Reshaping a minibinder against a Fis family regulator

A tryptophan sits one residue from the end of our target's chain, its broad indole ring carried on a loop at the edge of the binding site. The target is a two-component, sigma54-specific transcriptional regulator of the Fis family from Prolixibacteraceae, possibly just one domain of it.

Target sequence: MKVLVIDDEINFTEEIEEFLLNQGYISFTANNVHKGRAILKSQDIDLLILDVRLKGISGLDILKEVKQSYPKLEVIIVSAHGDMETVITALRNGAIDYLKKPFRHTDIQIAIQRTRKFLDLQRVIKNMEEKTSLISKTCKKRSSAISLAKVNKSRIFWNWP

Starting minibinder, 63 residues: SPSFFDMPVDEKDIRKLVRAYKEAIDEGDDRLSGILSMNFPIQAARDPEIKKLIMKILKEILQ

Predicted structure:
């Protein structure tokens, strides 16, 4: 898994890069948006850890940009601030998680592991939807197949440990 | 816990989460509804009073 961290705090990015290396991830860091964009273009990044407050632009605006340009890229937003409305807005714009600073390095690892589990569940649900759609085409019960797929997806996430 | 999935919530926050969940369901946004719904069992497992609050608000909003 290739992880990019975009944060203008050099000590933070150095600490997280060292931690991610020790956990067996391939990590990249950028202390500004321009370097971050260059890495996204040149590398197949799986996960972006993105600070909300970057010089000259909001991380939420970067979130919208990168999800439009890289729809499969997962994004974890990090911020010193965040009420529930801000968190929900980030999730609506395509973020998978939101971490409020300060946090421990282990909180990043938990967030990455949760992101991997979510991606695995999405693959399982997509395969079920494809099988259900095939059955629906043969049985002309498309609306029931769609409802079943939504119920299974909700039950999988609802029973999250 | 700093993560959205682990952060403490109050009644106002739970109402916002359930409303956002209903909107995602109504719009057919299965990804967003899935992400939002993962918070409810975690919060309910922490505190029986929060569980009661979640169930009350879900009943009120999702009728």
């Amino acid at each position: 898994m290739k992880v990019l961290v975009i944060d203008d705090e050099i000590n933070f990015t150095e600490e997280i890069e060292e931690f991610l290396l020790n956990q067996g991830y391939i990590s990249f860091t950028a202390n500004n948006v321009h370097k971050g964009r260059a890495i996204l273009k040149s590398q197949d990044i799986d996960l972006l850890i993105l600070d909300v407050r970057l010089k000259g632009i909001s991380g939420l605006d970067i979130l919208k940009e990168v999800k439009q340009s890289y729809p499969k890229l997962e994004v974890i937003i990090v911020s010193a601030h965040g009420d529930m409305e801000t968190v929900i807005t980030a999730l609506r714009n395509g973020a998978i998680d939101y971490l409020k600073k300060p946090f421990r390095h282990t909180d990043i690892q938990i967030a990455i592991q949760r992101t991997r589990k979510f991606l695995d569940l999405q693959r399982v649900i997509k395969n079920m939807e494809e099988k259900t759609s095939l059955i629906s085409k043969t049985c002309k019960k498309r609306s029931s197949a769609i409802s079943l797929a939504k119920v299974n997806k909700s039950r999988i996430f609802w029973n999250w440990p | 816990s700093p993560s959205f999935f682990d952060m403490p919530v109050d009644e106002k926050d739970i109402r916002k989460l359930v409303r956002a969940y209903k909107e995602a369901i109504d719009e057919g946004d299965d990804r967003l509804s899935g992400i939002l719904s993962m918070n409810f069992p975690i919060q309910a497992a922490r505190d029986p009073e929060i569980k009661k609050l979640i169930m009350k608000i879900l009943k009120e909003i999702l009728q």

Every structure and binding effect here comes from computation, with nothing measured. The binder's opening loop lies along a target strand at Asp97 to Lys100. Its first two helices meet a target helix bearing Met84, Ile88 and Leu91, and its second and third approach the tail that holds that tryptophan, Trp160. Each round changes the incumbent, the best design so far. Residues mentioned with numbers above 63 are always the target's.

Problem: Is Ala20→Tyr an upgrade over the incumbent for binding?

Solution: No, it's a predicted downgrade. Ala20, in the binder's first helix, rests against the target's Ile88. Tyrosine keeps that contact and reaches Arg92 as well, but the ring is probably too bulky where the helices come so close.

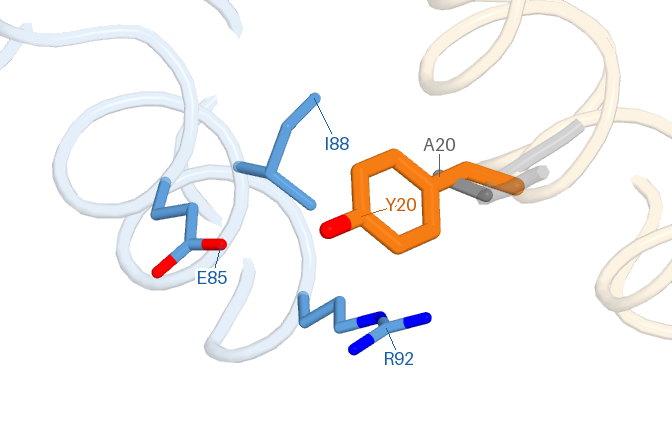
Ala20→Tyr beside the target's Glu85, Ile88 and Arg92, with the old side chain gray, the new one orange and target residues blue. The close-ups each come from a single predicted structure, whose polar contacts are dashed; only those that persist from model to model count as bonds in the text.

Problem: Any binding benefit from Leu32→Gln?

Solution: None. It's a predicted liability. Leu32, in the second helix, lies against the target's Leu91 and Arg92, while glutamine holds only Arg92. Binder Met7 picks up Val87, but that apparently cannot make up for putting a polar amide beside a hydrophobic patch.

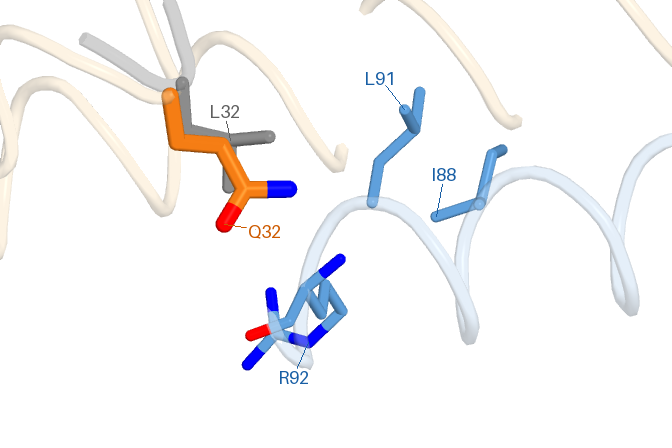
Leu32→Gln with the target's Ile88, Leu91 and Arg92.

Problem: How's binding affected by Pro2→Ser?

Solution: Positively, by prediction, and this becomes the incumbent. In the opening loop, proline leans on the target's Lys100, Phe103 and Asp107. Serine keeps the backbone hydrogen bond to Lys100 and the Phe103 contact, and adds hydrogen bonds to Asp107 and the Pro102 backbone. Either these bonds or release from proline's rigid ring could explain the gain.

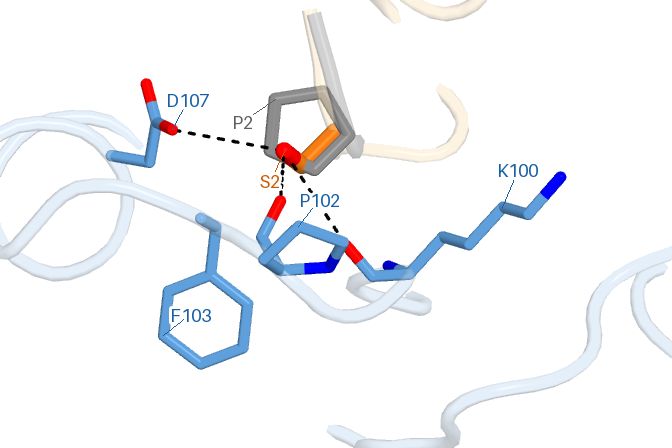
Pro2→Ser among the target's Lys100, Pro102, Phe103 and Asp107.

Problem: Is Ser2→Met an upgrade for binding?

Solution: No, it's modelled as a sideways move, so serine stays. Methionine retains only the backbone bond to the target's Lys100. Since serine's other contacts go at no clear cost, its earlier gain may owe more to removing proline.

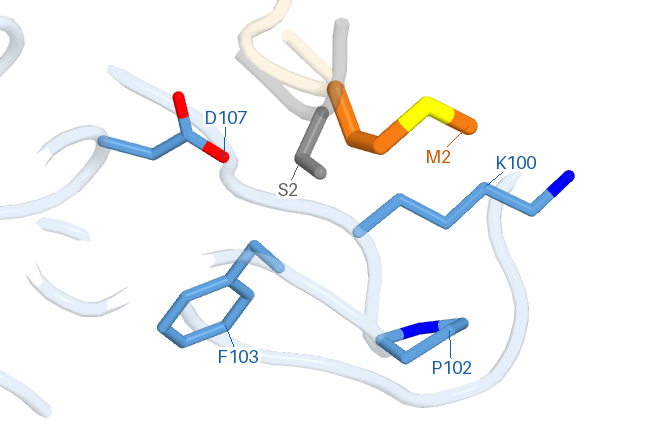
Ser2→Met with the target's Lys100, Pro102, Phe103 and Asp107.

Problem: Does binding get any benefit from Phe5→Arg?

Solution: None, it's computed to be a liability. The loop's Phe5 lies across the target's Asp97 and Arg114. Arginine loses Asp97 and brings its positive charge up to Arg114, while binder Ser3 loses its hydrogen bond there. Repulsion is the likely culprit.

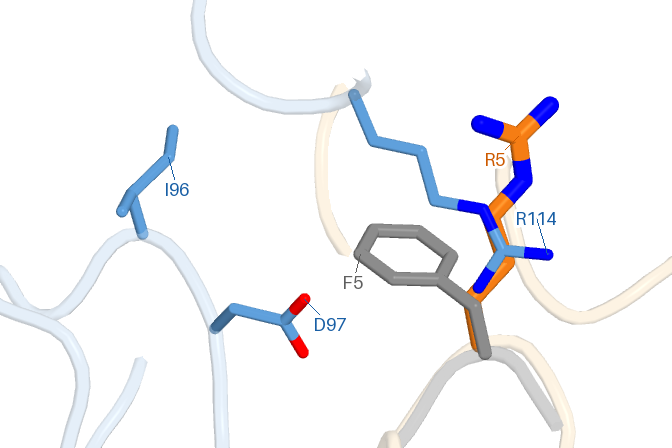
Phe5→Arg near the target's Ile96, Asp97 and Arg114.

Problem: What does Leu17→Phe do to binding?

Solution: The predicted effect is negative. From the first helix, Leu17 nestles against the target's Met84 and Ile88. Phenylalanine is also hydrophobic, yet it merely grazes Ile88, suggesting that a flat ring fits here less well than a branched chain.

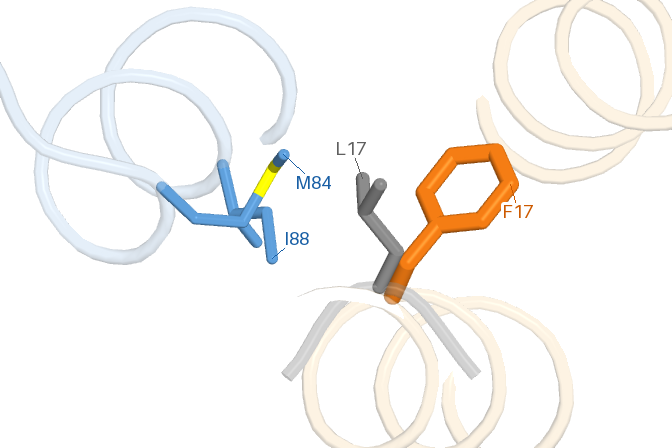
Leu17→Phe facing the target's Met84 and Ile88.

Problem: Is Tyr21→Ala an upgrade over the incumbent?

Solution: No, it's a large predicted downgrade. Neither residue makes lasting contact with the target from this first-helix position, yet the variant binds in a different modelled pose. The tyrosine may support the binder's own fold, keeping other side chains in place.

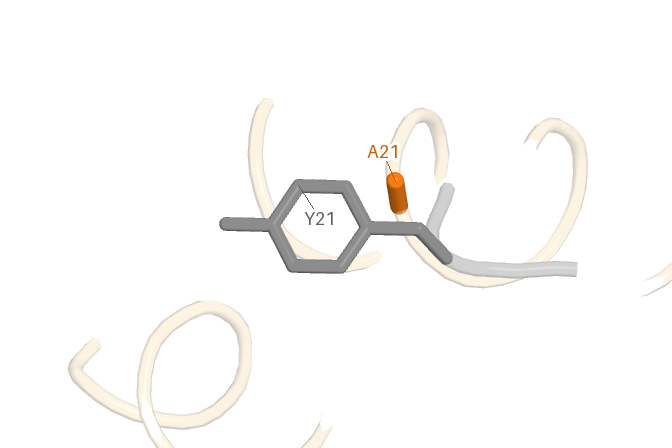
Tyr21→Ala, with the old binder laid onto the new pose and no target residue near enough to draw.

Problem: Any binding benefit from Ile35→Asp?

Solution: None. It's a major predicted liability. Ile35, in the second helix, sits among the target's Leu91, Ile96 and Phe118. With aspartate, no reliable binding arrangement emerges, plausibly because a charge would have to shed its water to enter this oily pocket.

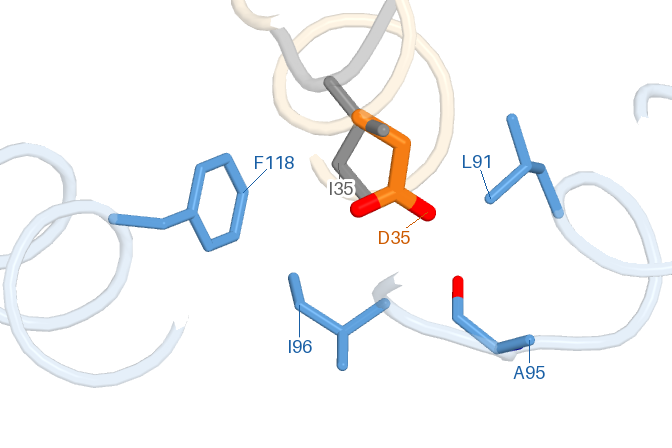
Ile35→Asp laid onto the earlier design's pose, with the target's Leu91, Ala95, Ile96 and Phe118.

Problem: How's binding affected by Lys51→Arg?

Solution: It isn't, really, in the prediction, and lysine stays. Lys51, in the third helix, rests on the target's Trp160, whereas arginine just brushes Trp160 and Pro161. Either long, positive side chain seems acceptable here.

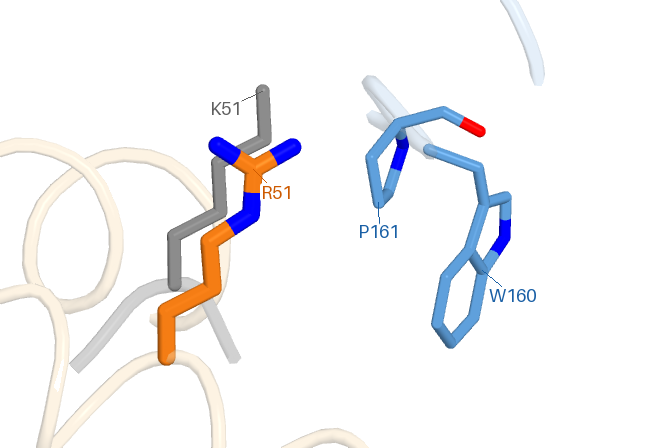
Lys51→Arg beside the target's Trp160 and Pro161.

Problem: Is Ala20→Tyr an upgrade now that the incumbent carries Ser2?

Solution: No, the predicted downgrade is large this time. Tyrosine touches the target's Ile88, as alanine does, but misses Arg92, and binder Phe4 loses Met84. Crowding between the helices again seems likely.

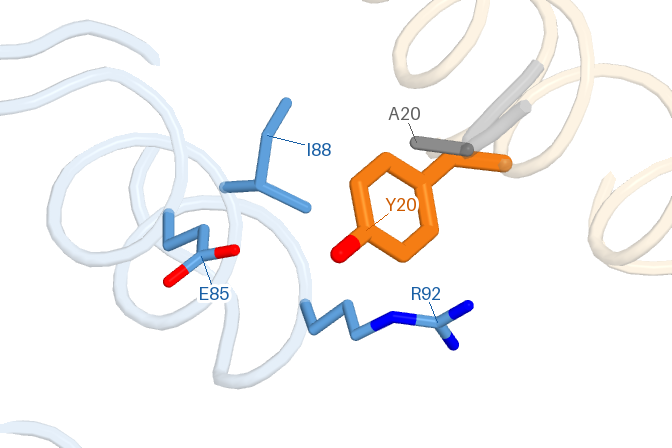
Ala20→Tyr with the target's Glu85, Ile88 and Arg92.

Problem: Is there a binding benefit from Ser2→Tyr?

Solution: No benefit and no harm are predicted, so serine remains. Tyrosine keeps the backbone bond to the target's Lys100, leans on that residue and hydrogen-bonds to the Gly82 backbone. Serine's other contacts go, as do the links from binder Ser3 to Asp97 and Asp6 to Arg114. Position 2 evidently tolerates very different side chains.

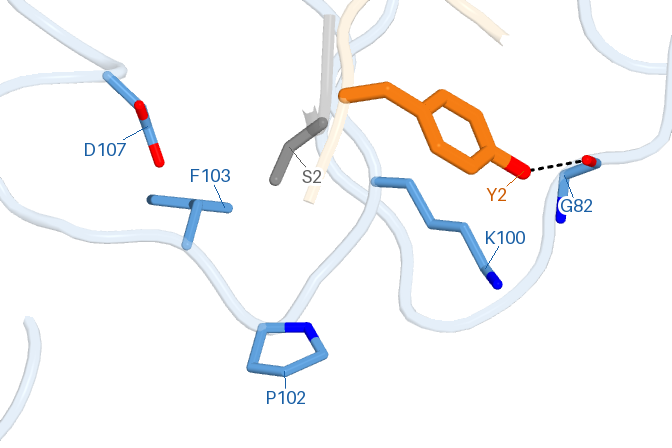
Ser2→Tyr among the target's Gly82, Lys100, Pro102, Phe103 and Asp107.

Problem: How does binding respond to Leu17→Arg?

Solution: Very negatively, as modelled. Arginine still reaches the target's Met84 but gives up Ile88. Like phenylalanine, it fails to reproduce leucine's fit, and a charge against this hydrophobic surface probably adds to the cost.

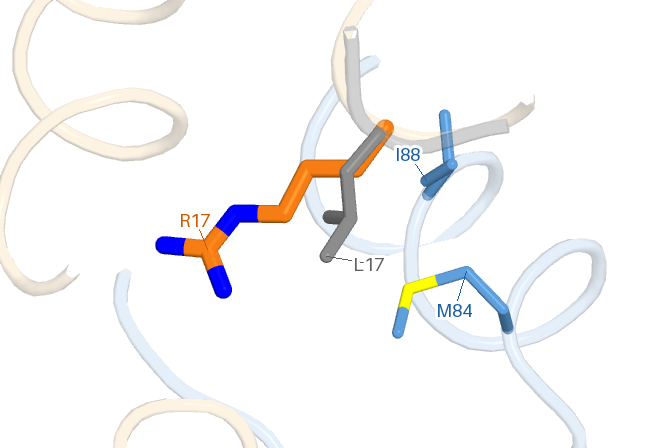
Leu17→Arg facing the target's Met84 and Ile88.

Problem: Is Phe4→Tyr an upgrade for binding?

Solution: No, it's a predicted sideways move, and phenylalanine stays. Both rings reach from the loop to the target's Met84, Val87 and Leu91, with the same backbone bonds to Asp97 and Tyr98. Tyrosine also presses against Tyr98, but the shared ring and backbone appear to do the work.

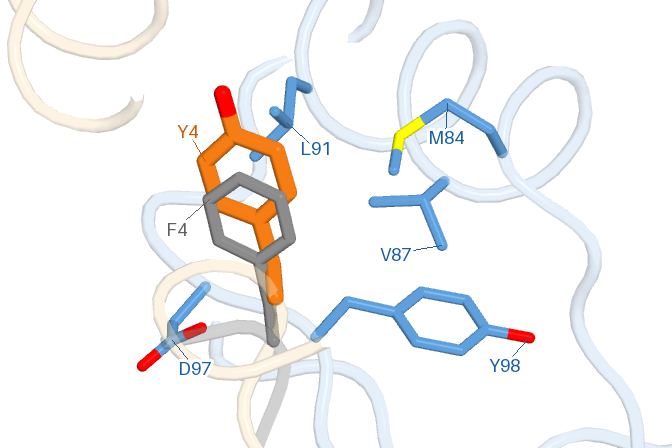
Phe4→Tyr with the target's Met84, Val87, Leu91, Asp97 and Tyr98.

Problem: Any binding benefit from Leu17→Gln?

Solution: None. It's computed to be a severe liability. Glutamine keeps the target's Met84 and hydrogen-bonds to Tyr98, but loses Ile88. The binder shifts, with its Asp10 and Asp13 meeting His81 and Gly82 while Ser2 lets go of Lys100, Pro102 and Phe103. Every replacement at 17 weakens the Ile88 contact, which suggests that leucine's fit there anchors the helix.

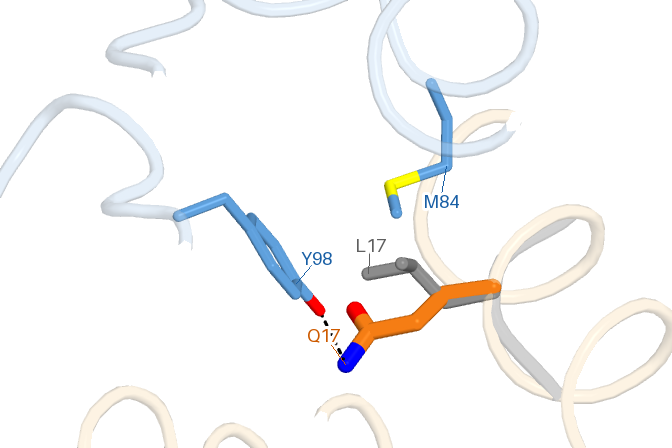
Leu17→Gln with the target's Met84 and Tyr98, the old binder laid onto the new pose.

Problem: How's binding affected by Pro41→Asn?

Solution: Positively, in the prediction, and the new incumbent carries both Ser2 and Asn41. Pro41, in the second helix, lies against the target's Trp160. Asparagine keeps that contact and adds a hydrogen bond to it. Binder Leu58 moves from Trp158 to Trp160, Ile42 reaches Arg114, and Arg31 meets Phe118. Proline strains helices, so removing it may help this whole region settle.

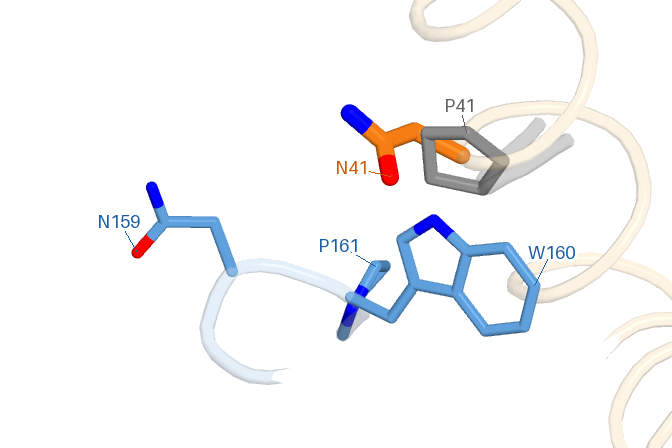
Pro41→Asn beside the target's Asn159, Trp160 and Pro161.

Problem: Is Met55→Gln an upgrade over the incumbent?

Solution: No, it's a sideways move by computation, so methionine stays. Met55, in the third helix, touches the target's Trp160, while glutamine finds no lasting partner. Binder Phe40 also loses Trp160, and Asn41 loses its hydrogen bond. That bond is therefore unlikely to be the whole reason for asparagine's gain.

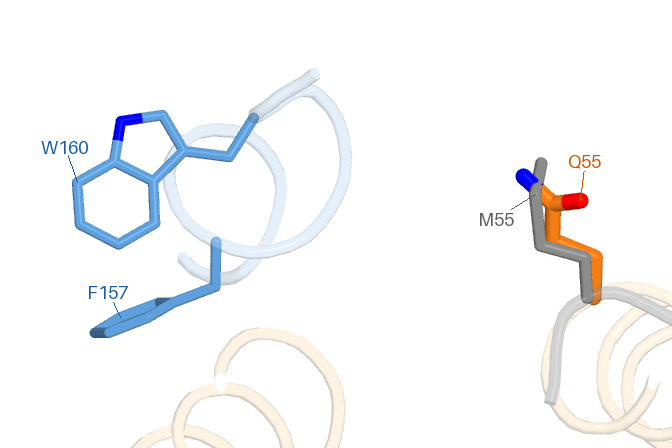
Met55→Gln near the target's Phe157 and Trp160.

Problem: Does Asn39→Phe bring any binding benefit?

Solution: Neither benefit nor harm is expected, and the incumbent stands. This second-helix position has no persistent target contact with either residue. Nearby, binder Ser37 gains Phe157 and Phe40 trades Trp160 for Trp158, while Ala20 and Arg31 lose Ile88 and Phe118. The reshuffling apparently evens out.

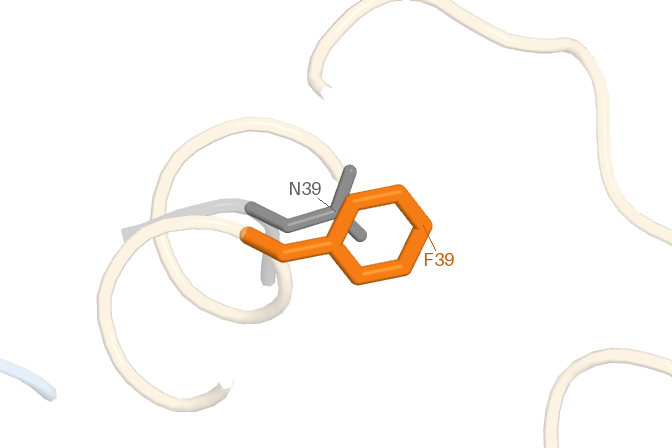
Asn39→Phe, with no target residue near enough to draw.

Problem: What happens to binding with Leu58→Met?

Solution: Very little is predicted to happen, and leucine stays. Both side chains reach the target's Trp160 from the third helix. Binder Asn41 stops leaning on that ring and Ile42 leaves Arg114, but either hydrophobic residue seems adequate.

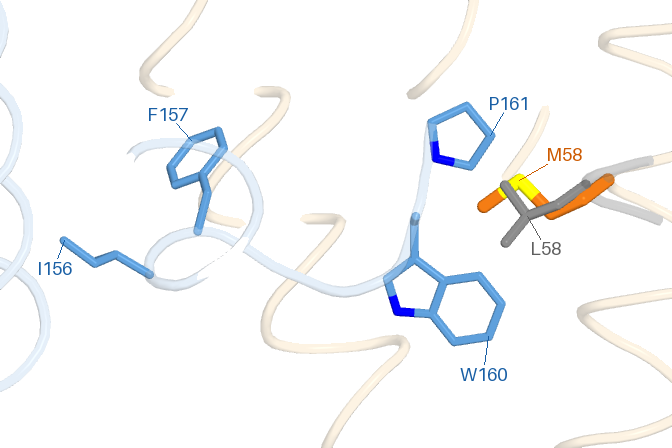
Leu58→Met with the target's Ile156, Phe157, Trp160 and Pro161.

Problem: Is Lys16→Gly an upgrade for binding?

Solution: No, it's a predicted downgrade. Lys16, in the first helix, lies along the target's Met84 and Glu85, whereas glycine only skims Ile88. Binder Ala20 loses Ile88, and the hold on Trp160 loosens. The missing side chain and glycine's tendency to destabilize helices may both contribute.

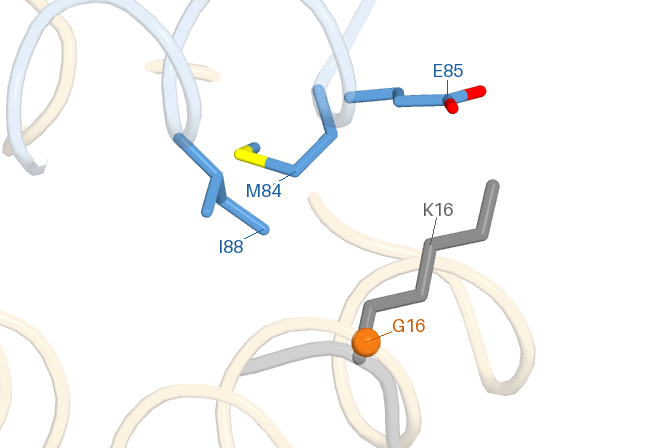
Lys16→Gly facing the target's Met84, Glu85 and Ile88.

The best design overall is Pro2→Ser/Pro41→Asn, predicted to bind far better than the start, with a confidently modelled interface.

Final sequence: SSSFFDMPVDEKDIRKLVRAYKEAIDEGDDRLSGILSMNFNIQAARDPEIKKLIMKILKEILQ

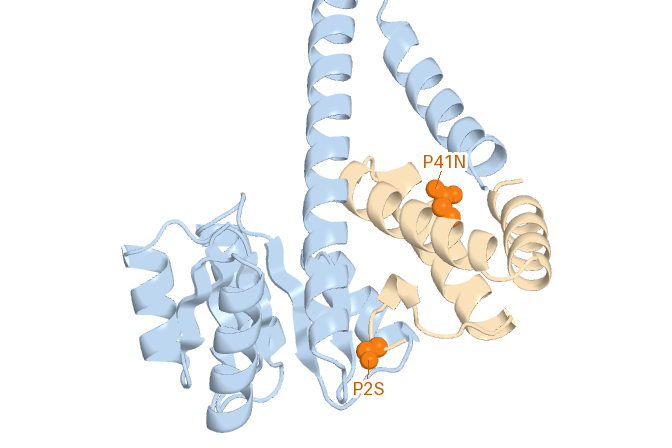
The final complex, with the target pale blue, the binder pale orange and the side chains that differ from the start as orange spheres.

The predictions favor a binder that covers the target's hydrophobic face with well-fitted side chains. That means leucine at 17 against Met84 and Ile88, leucine at 32 against Leu91, and isoleucine at 35 among Leu91, Ile96 and Phe118. Alanine at 20 and lysine at 16 flank this patch, and Tyr21 is worth keeping though it makes no steady contact.

In the opening loop, they favor backbone pairing with the Asp97 to Lys100 strand, phenylalanine or tyrosine at 4, and phenylalanine at 5 beside Arg114. Serine, methionine and tyrosine all serve at 2. Around Trp160, asparagine is preferred to proline at 41, while 51, 55 and 58 tolerate the changes tried. The things to avoid are polar or charged groups at 17, 32 and 35, a bulky ring at 17 or 20, a positive charge at 5, glycine at 16, and proline at 2 or 41.